Substitutions in a nanobody designed against a YdhG-like protein

The target is a YdhG-like domain-containing protein from Rhodobacterales.

Target sequence: MAKAPPTIPEYIAVRPKPVRELLEALQSLLEDTLPGAASDMKWGAPVWFNAAGEPVIYLYGGKAHAHLGFVHGAELDDPDELLKGANKTGRHVKLLPGQSLPTPALVALIRQAAS

Starting nanobody, numbered sequentially like the target: QVQLVESGGGSVQAGGSLRLSCAASGRTYLLAQIAWFRQAPGKERENVAVIALLPDFTYYAESVKGRFTISRDNAKNTVYLQMNSLKPEDTAVYYCAAESLNTKRGDRLDIFNYWGQGTQVTVSS

In silico complex, binder last:
């Protein structure tokens, strides 16, 4: 539909190339870690849902960085202290293009958020 | 649990400006996004603008893009709608609405759990 909100691929495609590639890597990590999980655009960002249909994870693409966001991140066990954020509920991991992703720690956070 | 109170409506001539306020109180930390809707006589309620509380995101209906600006003062738990270059077509009751963090995927138009009472905006030519 001509007036439909953007799809996840459209959201990612309009990012600057370094951020686009980072978001693609994060999307692949989410899809690999949570096979079959529902995802859709919500709040202007790509969002993943748990089995109960609740929003739990989001991606954000800035001009020169990305966030892997956790809607209820304050509840997650974060032994590597990757999570940032000061509010009562949400947290995120800030990631930069070219950075080696701390994949085992990210997978652990993703699995907790989606359970 | 959350209350929304609009203010700032009124009458203005075409080309003028108004600033609407949506003051949120109660358990506001449970909110995911806040939106402005409007309803003109005989028409369906339509979304005008949205501000998300997670990533930095705003949305505007095409009919108001470039003229309206949504913003938030986190210290006051207040969201504003600055309406510039007003047209008679902008005449409507404007509603503030908020969505809870835990609204499930299948809840489309009824995802907004909290609504204000509405404030009238009248734009005369």
């Amino acid at each position: 539909m001509a007036k439909a909100p953007p799809t996840i691929p459209e959201y990612i495609a309009v990012r600057p190339k370094p951020v686009r590639e980072l978001l693609e890597a994060l999307q692949s990590l989410l899809e690999d870690t949570l096979p079959g999980a529902a995802s859709d655009m919500k709040w202007g960002a790509p969002v993943w849902f748990n089995a109960a249909g609740e929003p739990v994870i989001y991606l954000y693409g800035g001009k020169a960085h990305a966030h892997l966001g956790f809607v209820h991140g304050a509840e997650l066990d974060d032994p590597d202290e990757l999570l940032k954020g000061a509010n009562k509920t949400g947290r995120h991991v800030k990631l930069l293009p070219g950075q080696s992703l701390p994949t085992p720690a990210l997978v652990a956070l993703i699995r907790q958020a989606a359970s | 649990q959350v209350q929304l109170v609009e203010s700032g409506g009124g009458s203005v001539q075409a080309g003028g400006s108004l600033r609407l306020s949506c003051a949120a109180s109660g358990r506001t930390y449970l909110l995911a996004q806040i939106a402005w809707f409007r309803q003109a006589p005989g028409k369906e309620r339509e979304n005008v603008a949205v501000i998300a509380l997670l990533p930095d995101f705003t949305y505007y209906a095409e009919s108001v893009k470039g003229r309206f600006t949504i913003s938030r003062d986190n210290a006051k738990n207040t969201v504003y709608l600055q309406m510039n270059s007003l047209k008679p077509e902008d005449t409507a009751v404007y509603y503030c609405a908020a969505e809870s963090l835990n609204t499930k995927r299948g809840d489309r138009l009824d995802i907004f759990n909290y609504w204000g009472q509405g404030t009238q905006v009248t734009v005369s030519s």

All structures and changes in binding described here come from computation, not from experiment.

The first design changes the nanobody's leucine 54 to methionine in CDR2 and threonine 103 to alanine in CDR3. It ranks lower than the starting sequence. Neither molecule can be placed reliably on the target, so there are no contacts to explain the difference. The starting sequence remains the current lead.

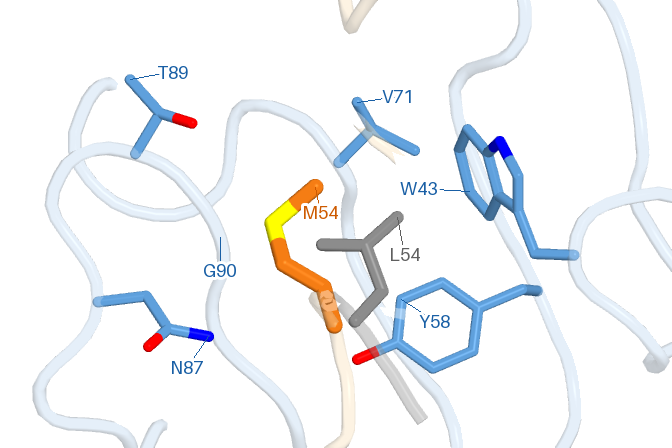
Leucine 54 to methionine near target Trp43, Tyr58 and Val71, with the old side chain in gray, the new one in orange and target residues in blue. In every panel, a dashed line is a polar contact in that particular model; the text counts only contacts that most of the models share.

Changing tyrosine 29 to lysine in CDR1 and glutamate 99 to phenylalanine in CDR3 also lowers the ranking. The pair adds a positive charge and removes a negative one, but with the binding mode still uncertain, no particular interaction can be blamed. Both substitutions are dropped.

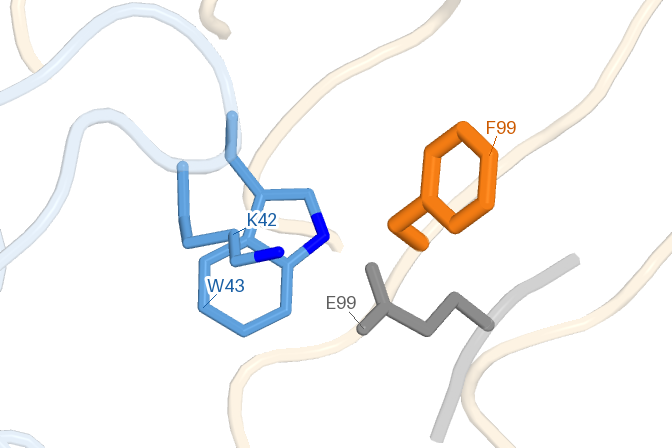
Glutamate 99 to phenylalanine, with target Lys42 and Trp43.

The next design combines proline 55 to valine in CDR2 with serine 100 to histidine and leucine 101 to lysine in CDR3. Predicted affinity rises sharply, and a well-defined complex appears. Val55 rests against target Ala45, Tyr58 and Tyr60, a surface suited to a compact hydrophobic side chain. Lys101 lies along target Val71 and His72 and hydrogen bonds to Thr89 and the Val71 backbone. Lysine can do both because its long hydrocarbon stem ends in a hydrogen bond donor. His100 makes no lasting contact. The contributions cannot be separated, and all three substitutions enter the current lead.

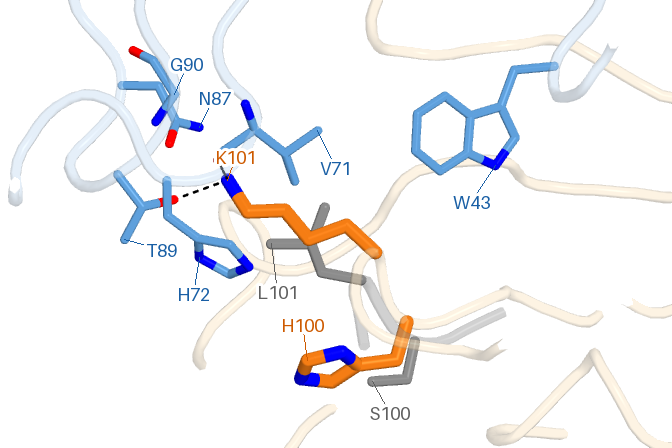
Leucine 101 to lysine and serine 100 to histidine, with target Trp43, Val71, His72 and Thr89.

With isoleucine 34 to methionine in CDR1 and leucine 109 to glutamate in CDR3, predicted affinity is essentially unchanged. Neither position engages the target consistently, before or after. The nanobody's Lys104 gains a contact with target Glu54, to no evident benefit, and the current lead stays.

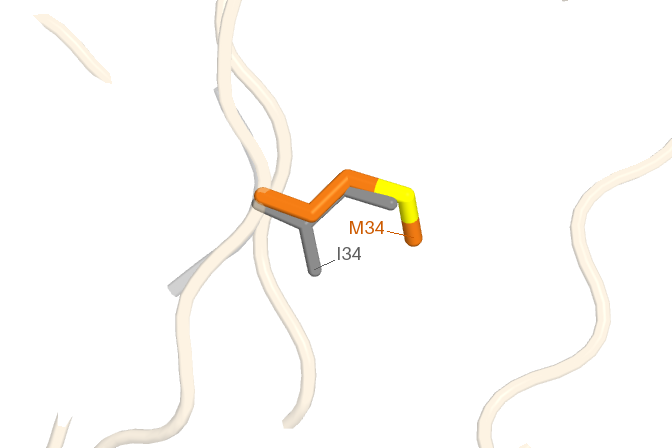
Isoleucine 34 to methionine, with no target residue close enough to be drawn.

A design carrying tyrosine 59 to phenylalanine in CDR2 and glycine 106 to arginine in CDR3 ranks lower. Phe59 reaches target Ala2, which the tyrosine did not hold, while position 106 stays out of contact. The contacts do not explain the decline, although replacing glycine may restrict the shapes CDR3 can adopt. Neither change is kept.

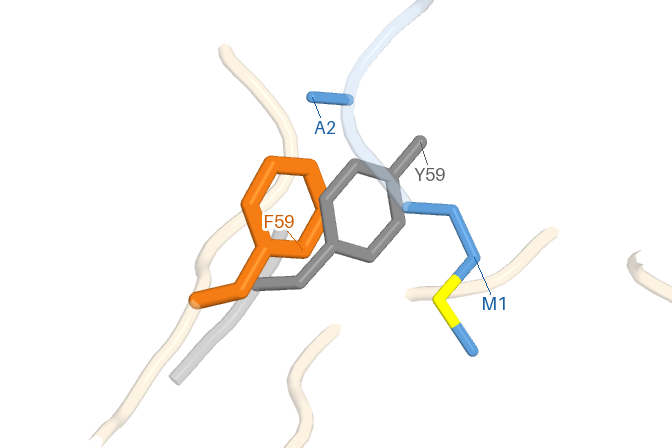
Tyrosine 59 to phenylalanine, with target Met1 and Ala2.

Tyrosine 59 to isoleucine, paired with asparagine 102 to aspartate in CDR3, leaves the ranking about level. Ile59 also meets target Ala2, so this contact again brings no visible gain. Asp102 preserves the hydrogen bond that asparagine made to target His72, as expected of a similarly sized side chain that can accept such a bond. The current lead is retained.

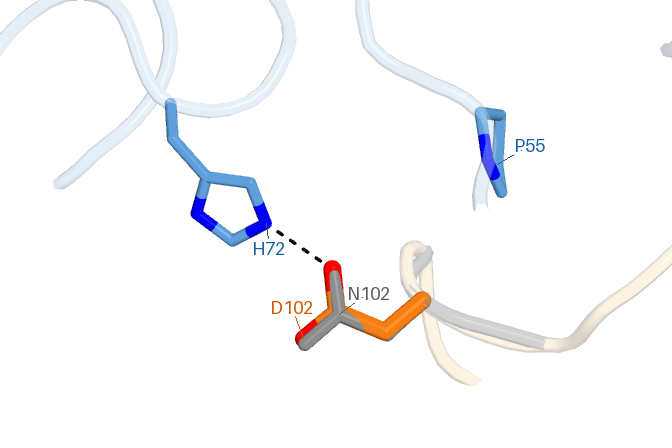
Asparagine 102 to aspartate, with target Pro55 and His72.

When tyrosine 59 to isoleucine comes instead with arginine 105 to phenylalanine in CDR3, predicted affinity falls steeply. The complex is no longer reliably modelled. In the current lead, Arg105 forms a salt bridge with target Asp40 and leans against Phe49, and phenylalanine cannot supply that charge. Because Ile59 was tolerated in the previous design, suspicion falls mainly on position 105. The pair is discarded.

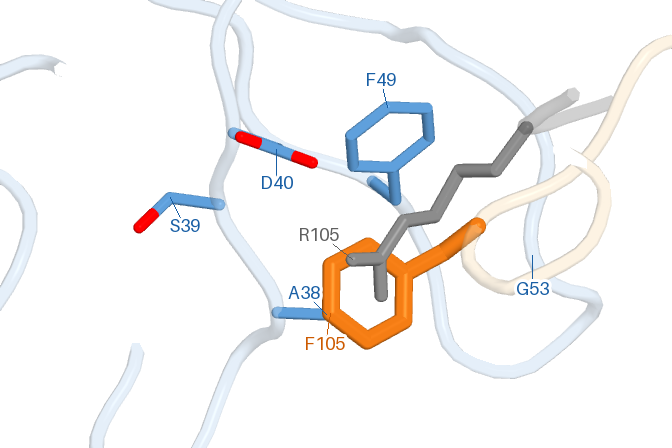
Arginine 105 to phenylalanine, with target Asp40, Phe49 and Gly53.

Two CDR3 substitutions, arginine 108 to glycine and aspartate 110 to glutamate, together raise predicted affinity. Neither original residue has a persistent partner on the target. Afterwards Gly108 only grazes target Met1, and Glu110 remains unengaged. Such contacts hardly account for the gain, which may instead reflect how the loop folds. This design becomes the current lead.

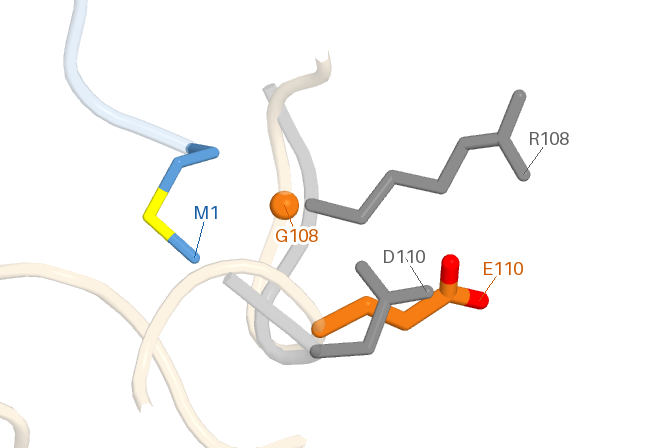
Arginine 108 to glycine and aspartate 110 to glutamate, with target Met1.

In CDR1, tyrosine 29 to aspartate and glutamine 33 to tryptophan give a design that ranks much lower. Its position on the target becomes uncertain. Tyr29 had lain against target Lys88 and Thr89, and Gln33 against Trp43. Aspartate lacks the broad face of a tyrosine ring, and tryptophan may be too bulky for the space beside Trp43. Either could be responsible, and both are rejected.

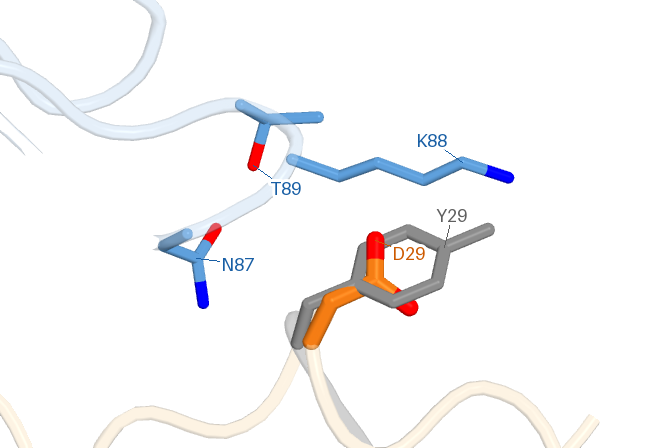
Tyrosine 29 to aspartate, laid onto the earlier design's pose, with target Asn87, Lys88 and Thr89.

Leucine 54 to aspartate, lysine 104 to serine and leucine 109 to isoleucine are introduced next. The fall in predicted affinity is large, and no dependable complex remains. Leu54 had nestled against target Trp43 and Tyr58, an aromatic setting where a carboxylate would probably be poorly solvated. Lys104 had contacted target Gly53 and Glu54 and hydrogen bonded to the Ala52 backbone, which serine is likely too short to reach. Leu109 had no regular partner. None of the three is kept.

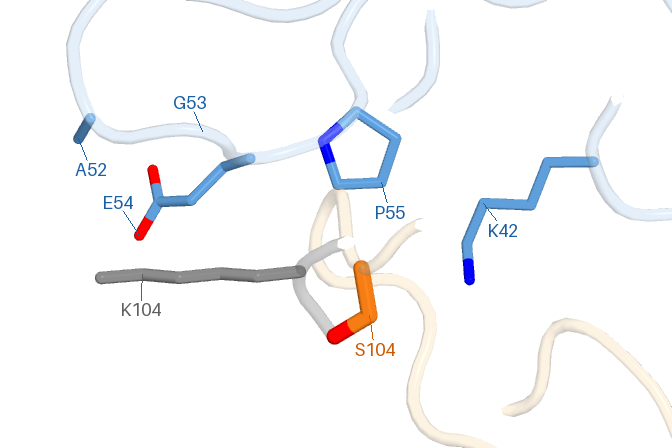
Lysine 104 to serine, laid onto the earlier design's pose, with target Ala52, Gly53 and Glu54.

Another design changes lysine 101 to proline, glycine 108 back to arginine and glutamate 110 to asparagine. It ranks far below the current lead and has no clear binding mode. Proline cannot reproduce the hydrogen bonds from Lys101 to target Val71 and Thr89, and it constrains the backbone. An earlier lead formed a defined complex with Arg108, and Glu110 has no target partner, so Pro101 is the likeliest cause. The design is set aside.

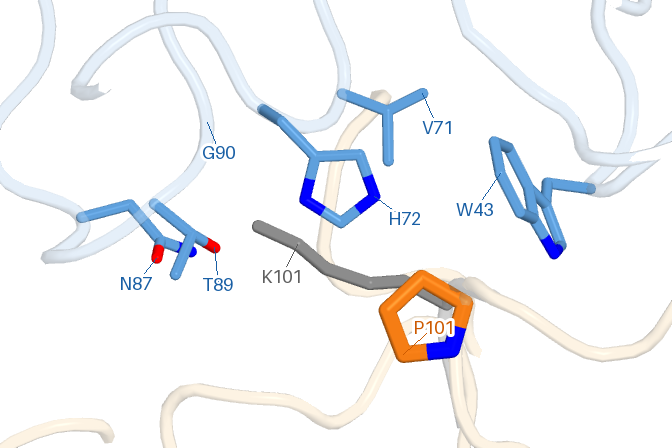
Lysine 101 to proline, with target Trp43, Val71, His72 and Thr89.

Predicted affinity falls with arginine 105 to proline and leucine 109 to proline. Pro105 still touches target Phe49, but the salt bridge to Asp40 is gone, and position 109 remains out of contact. The missing charge pair is a plausible cause, though the prolines may also strain CDR3. The current lead keeps its arginine and leucine.

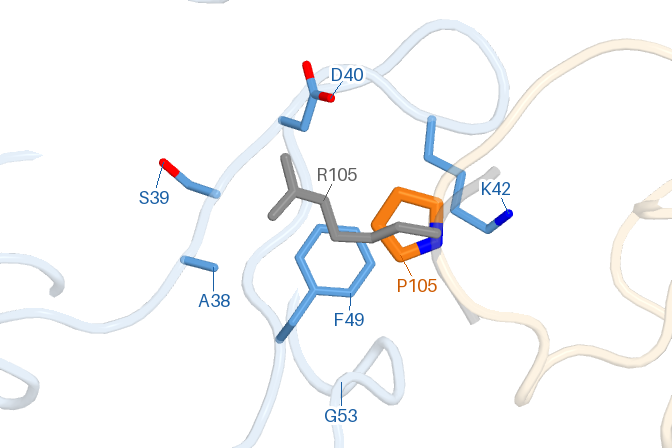
Arginine 105 to proline, with target Asp40 and Phe49.

Combining tyrosine 29 to leucine, valine 55 to leucine and tyrosine 59 to phenylalanine lowers the ranking greatly. The nanobody no longer settles convincingly on the target. Leucine at 29 removes the ring that covered target Lys88 and Thr89, while at 55 it may overfill the space that valine occupies by Ala45, Tyr58 and Tyr60. Tyr59 had only brushed target Ala2. Conserving hydrophobic character is apparently not enough, though no single change can be blamed. All are dropped.

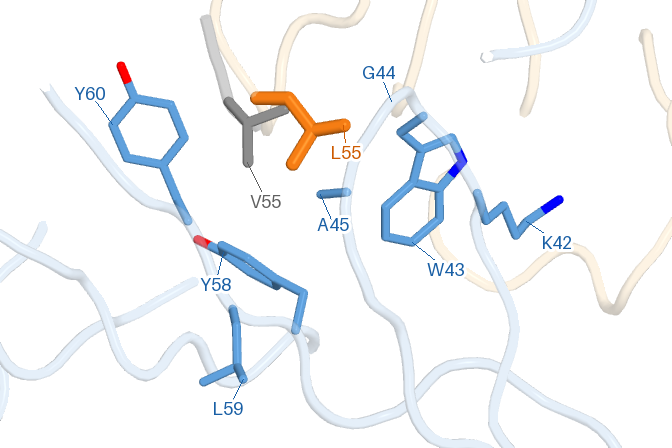
Valine 55 to leucine, laid onto the earlier design's pose, with target Ala45, Tyr58 and Tyr60.

Alanine 32 to glycine in CDR1, together with asparagine 102 to serine, gives a design that ranks higher. The serine hydroxyl maintains the hydrogen bond to target His72. Gly32 makes only glancing contact with target Trp43, where alanine had rested, but the nanobody's Val55 and Lys101 now both reach that ring. Smaller side chains may let the loops close around it more snugly, though neither substitution is tested alone. Both pass into the current lead.

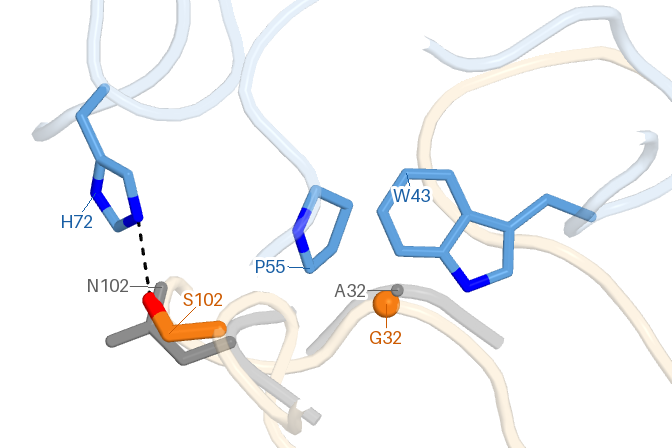
Asparagine 102 to serine and alanine 32 to glycine, with target Trp43, Pro55 and His72.

Leucine 54 to phenylalanine with arginine 105 to aspartate reduces predicted affinity. Phe54 keeps the leucine's contacts with target Trp43, Tyr58 and Val71. Asp105 still meets target Phe49, but it loses a backbone hydrogen bond to Gly53 and puts a negative charge beside Asp40, where there had been a salt bridge. The nanobody's Val55 and Lys101 also slip off Trp43. Repulsion and looser packing could both contribute, and the current lead stands.

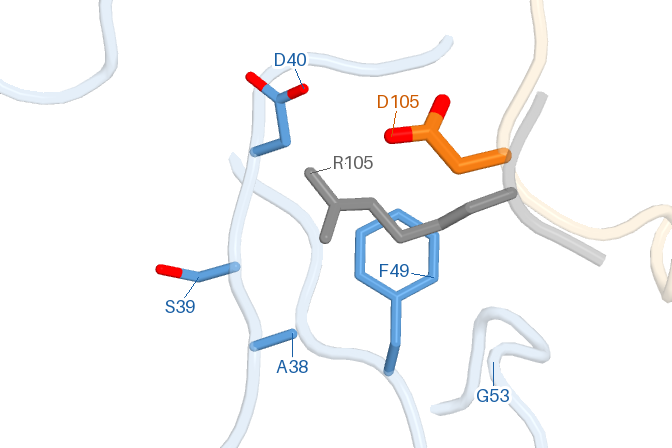
Arginine 105 to aspartate, with target Asp40, Phe49 and Gly53.

A design with lysine 101 to methionine and serine 102 to arginine ranks lower. Met101 lies against target Val71, His72 and Thr89, but gives up the lysine's hydrogen bonds and its contact with Trp43. Arg102 forms salt bridges with target Glu54 and Glu75, and touches His72 without hydrogen bonding to it. The nanobody's Tyr29 also loses target Thr89. The new charge pairs apparently fail to repay these losses, so neither substitution is adopted.

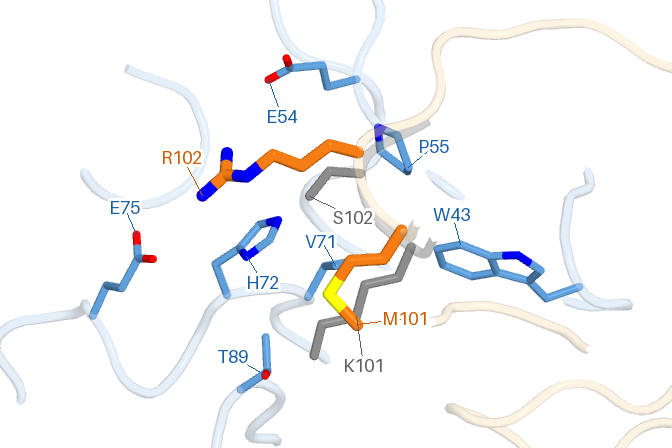
Lysine 101 to methionine and serine 102 to arginine, with target Glu54, Val71, His72, Glu75 and Thr89.

With serine 102 to glycine and isoleucine 111 to valine in CDR3, predicted affinity falls a long way. The nanobody takes up a different pose. Gly102 has no side chain to hydrogen bond with target His72 and merely skims Gly53 and Pro55, while the previously unengaged position 111 lightly touches target Lys42. Losing the hydrogen bond and loosening the loop may together displace the nanobody. The pair is not kept.

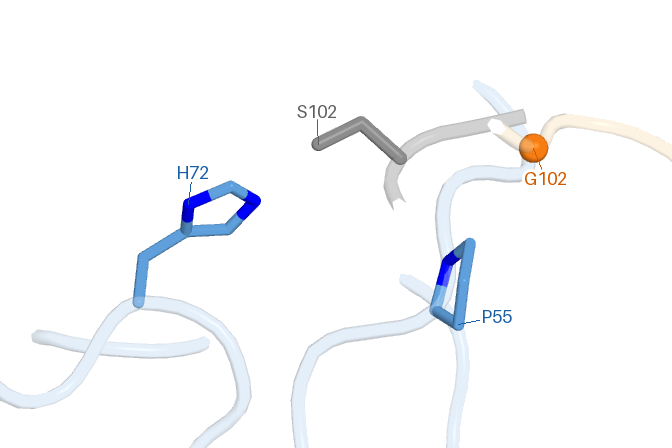
Serine 102 to glycine, with target Pro55 and His72.

The best design overall therefore carries Gly32, Val55, His100, Lys101, Ser102, Gly108 and Glu110. It ranks far higher than the starting nanobody, and its interface is modelled with confidence.

Final sequence: QVQLVESGGGSVQAGGSLRLSCAASGRTYLLGQIAWFRQAPGKERENVAVIALLVDFTYYAESVKGRFTISRDNAKNTVYLQMNSLKPEDTAVYYCAAEHKSTKRGDGLEIFNYWGQGTQVTVSS

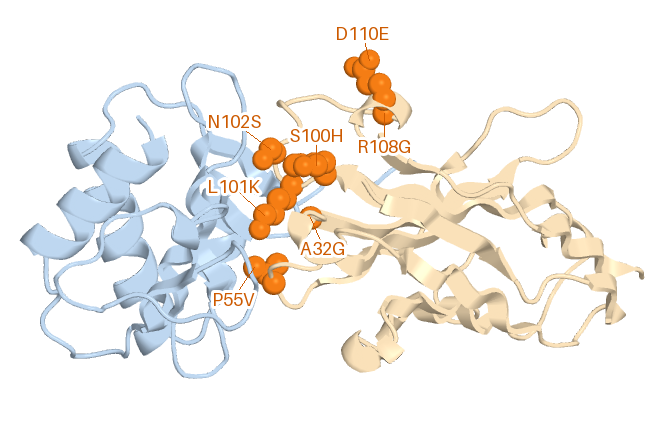
The final complex, with the target in pale blue, the nanobody in pale orange and side chains that differ from the start as orange spheres.

The predictions favor a binder that surrounds target Trp43. The nanobody's Gln33, Ala52, Leu54, Val55, Phe57 and Lys101 all meet this ring, and its Glu99 hydrogen bonds to it while forming a salt bridge with target Lys42. Modest hydrophobic side chains suit positions 54 and 55, facing target Tyr58 and its neighbors, and a tyrosine at 29 covers target Lys88 and Thr89.

In CDR3, the models favor a long hydrogen bond donor at 101 for target Val71 and Thr89, a short polar side chain at 102 for target His72, and arginine at 105 for target Asp40 and Phe49. Glycines at 32 and 108 accompany predicted gains, possibly through fit and loop shape. Because substitutions were made in groups, the cautions are inferences: avoid extra bulk at 33 and 55, acidic residues at 54 and 105, proline at 101 and 105, and trading established hydrogen bonds for new contacts at the edge of the site.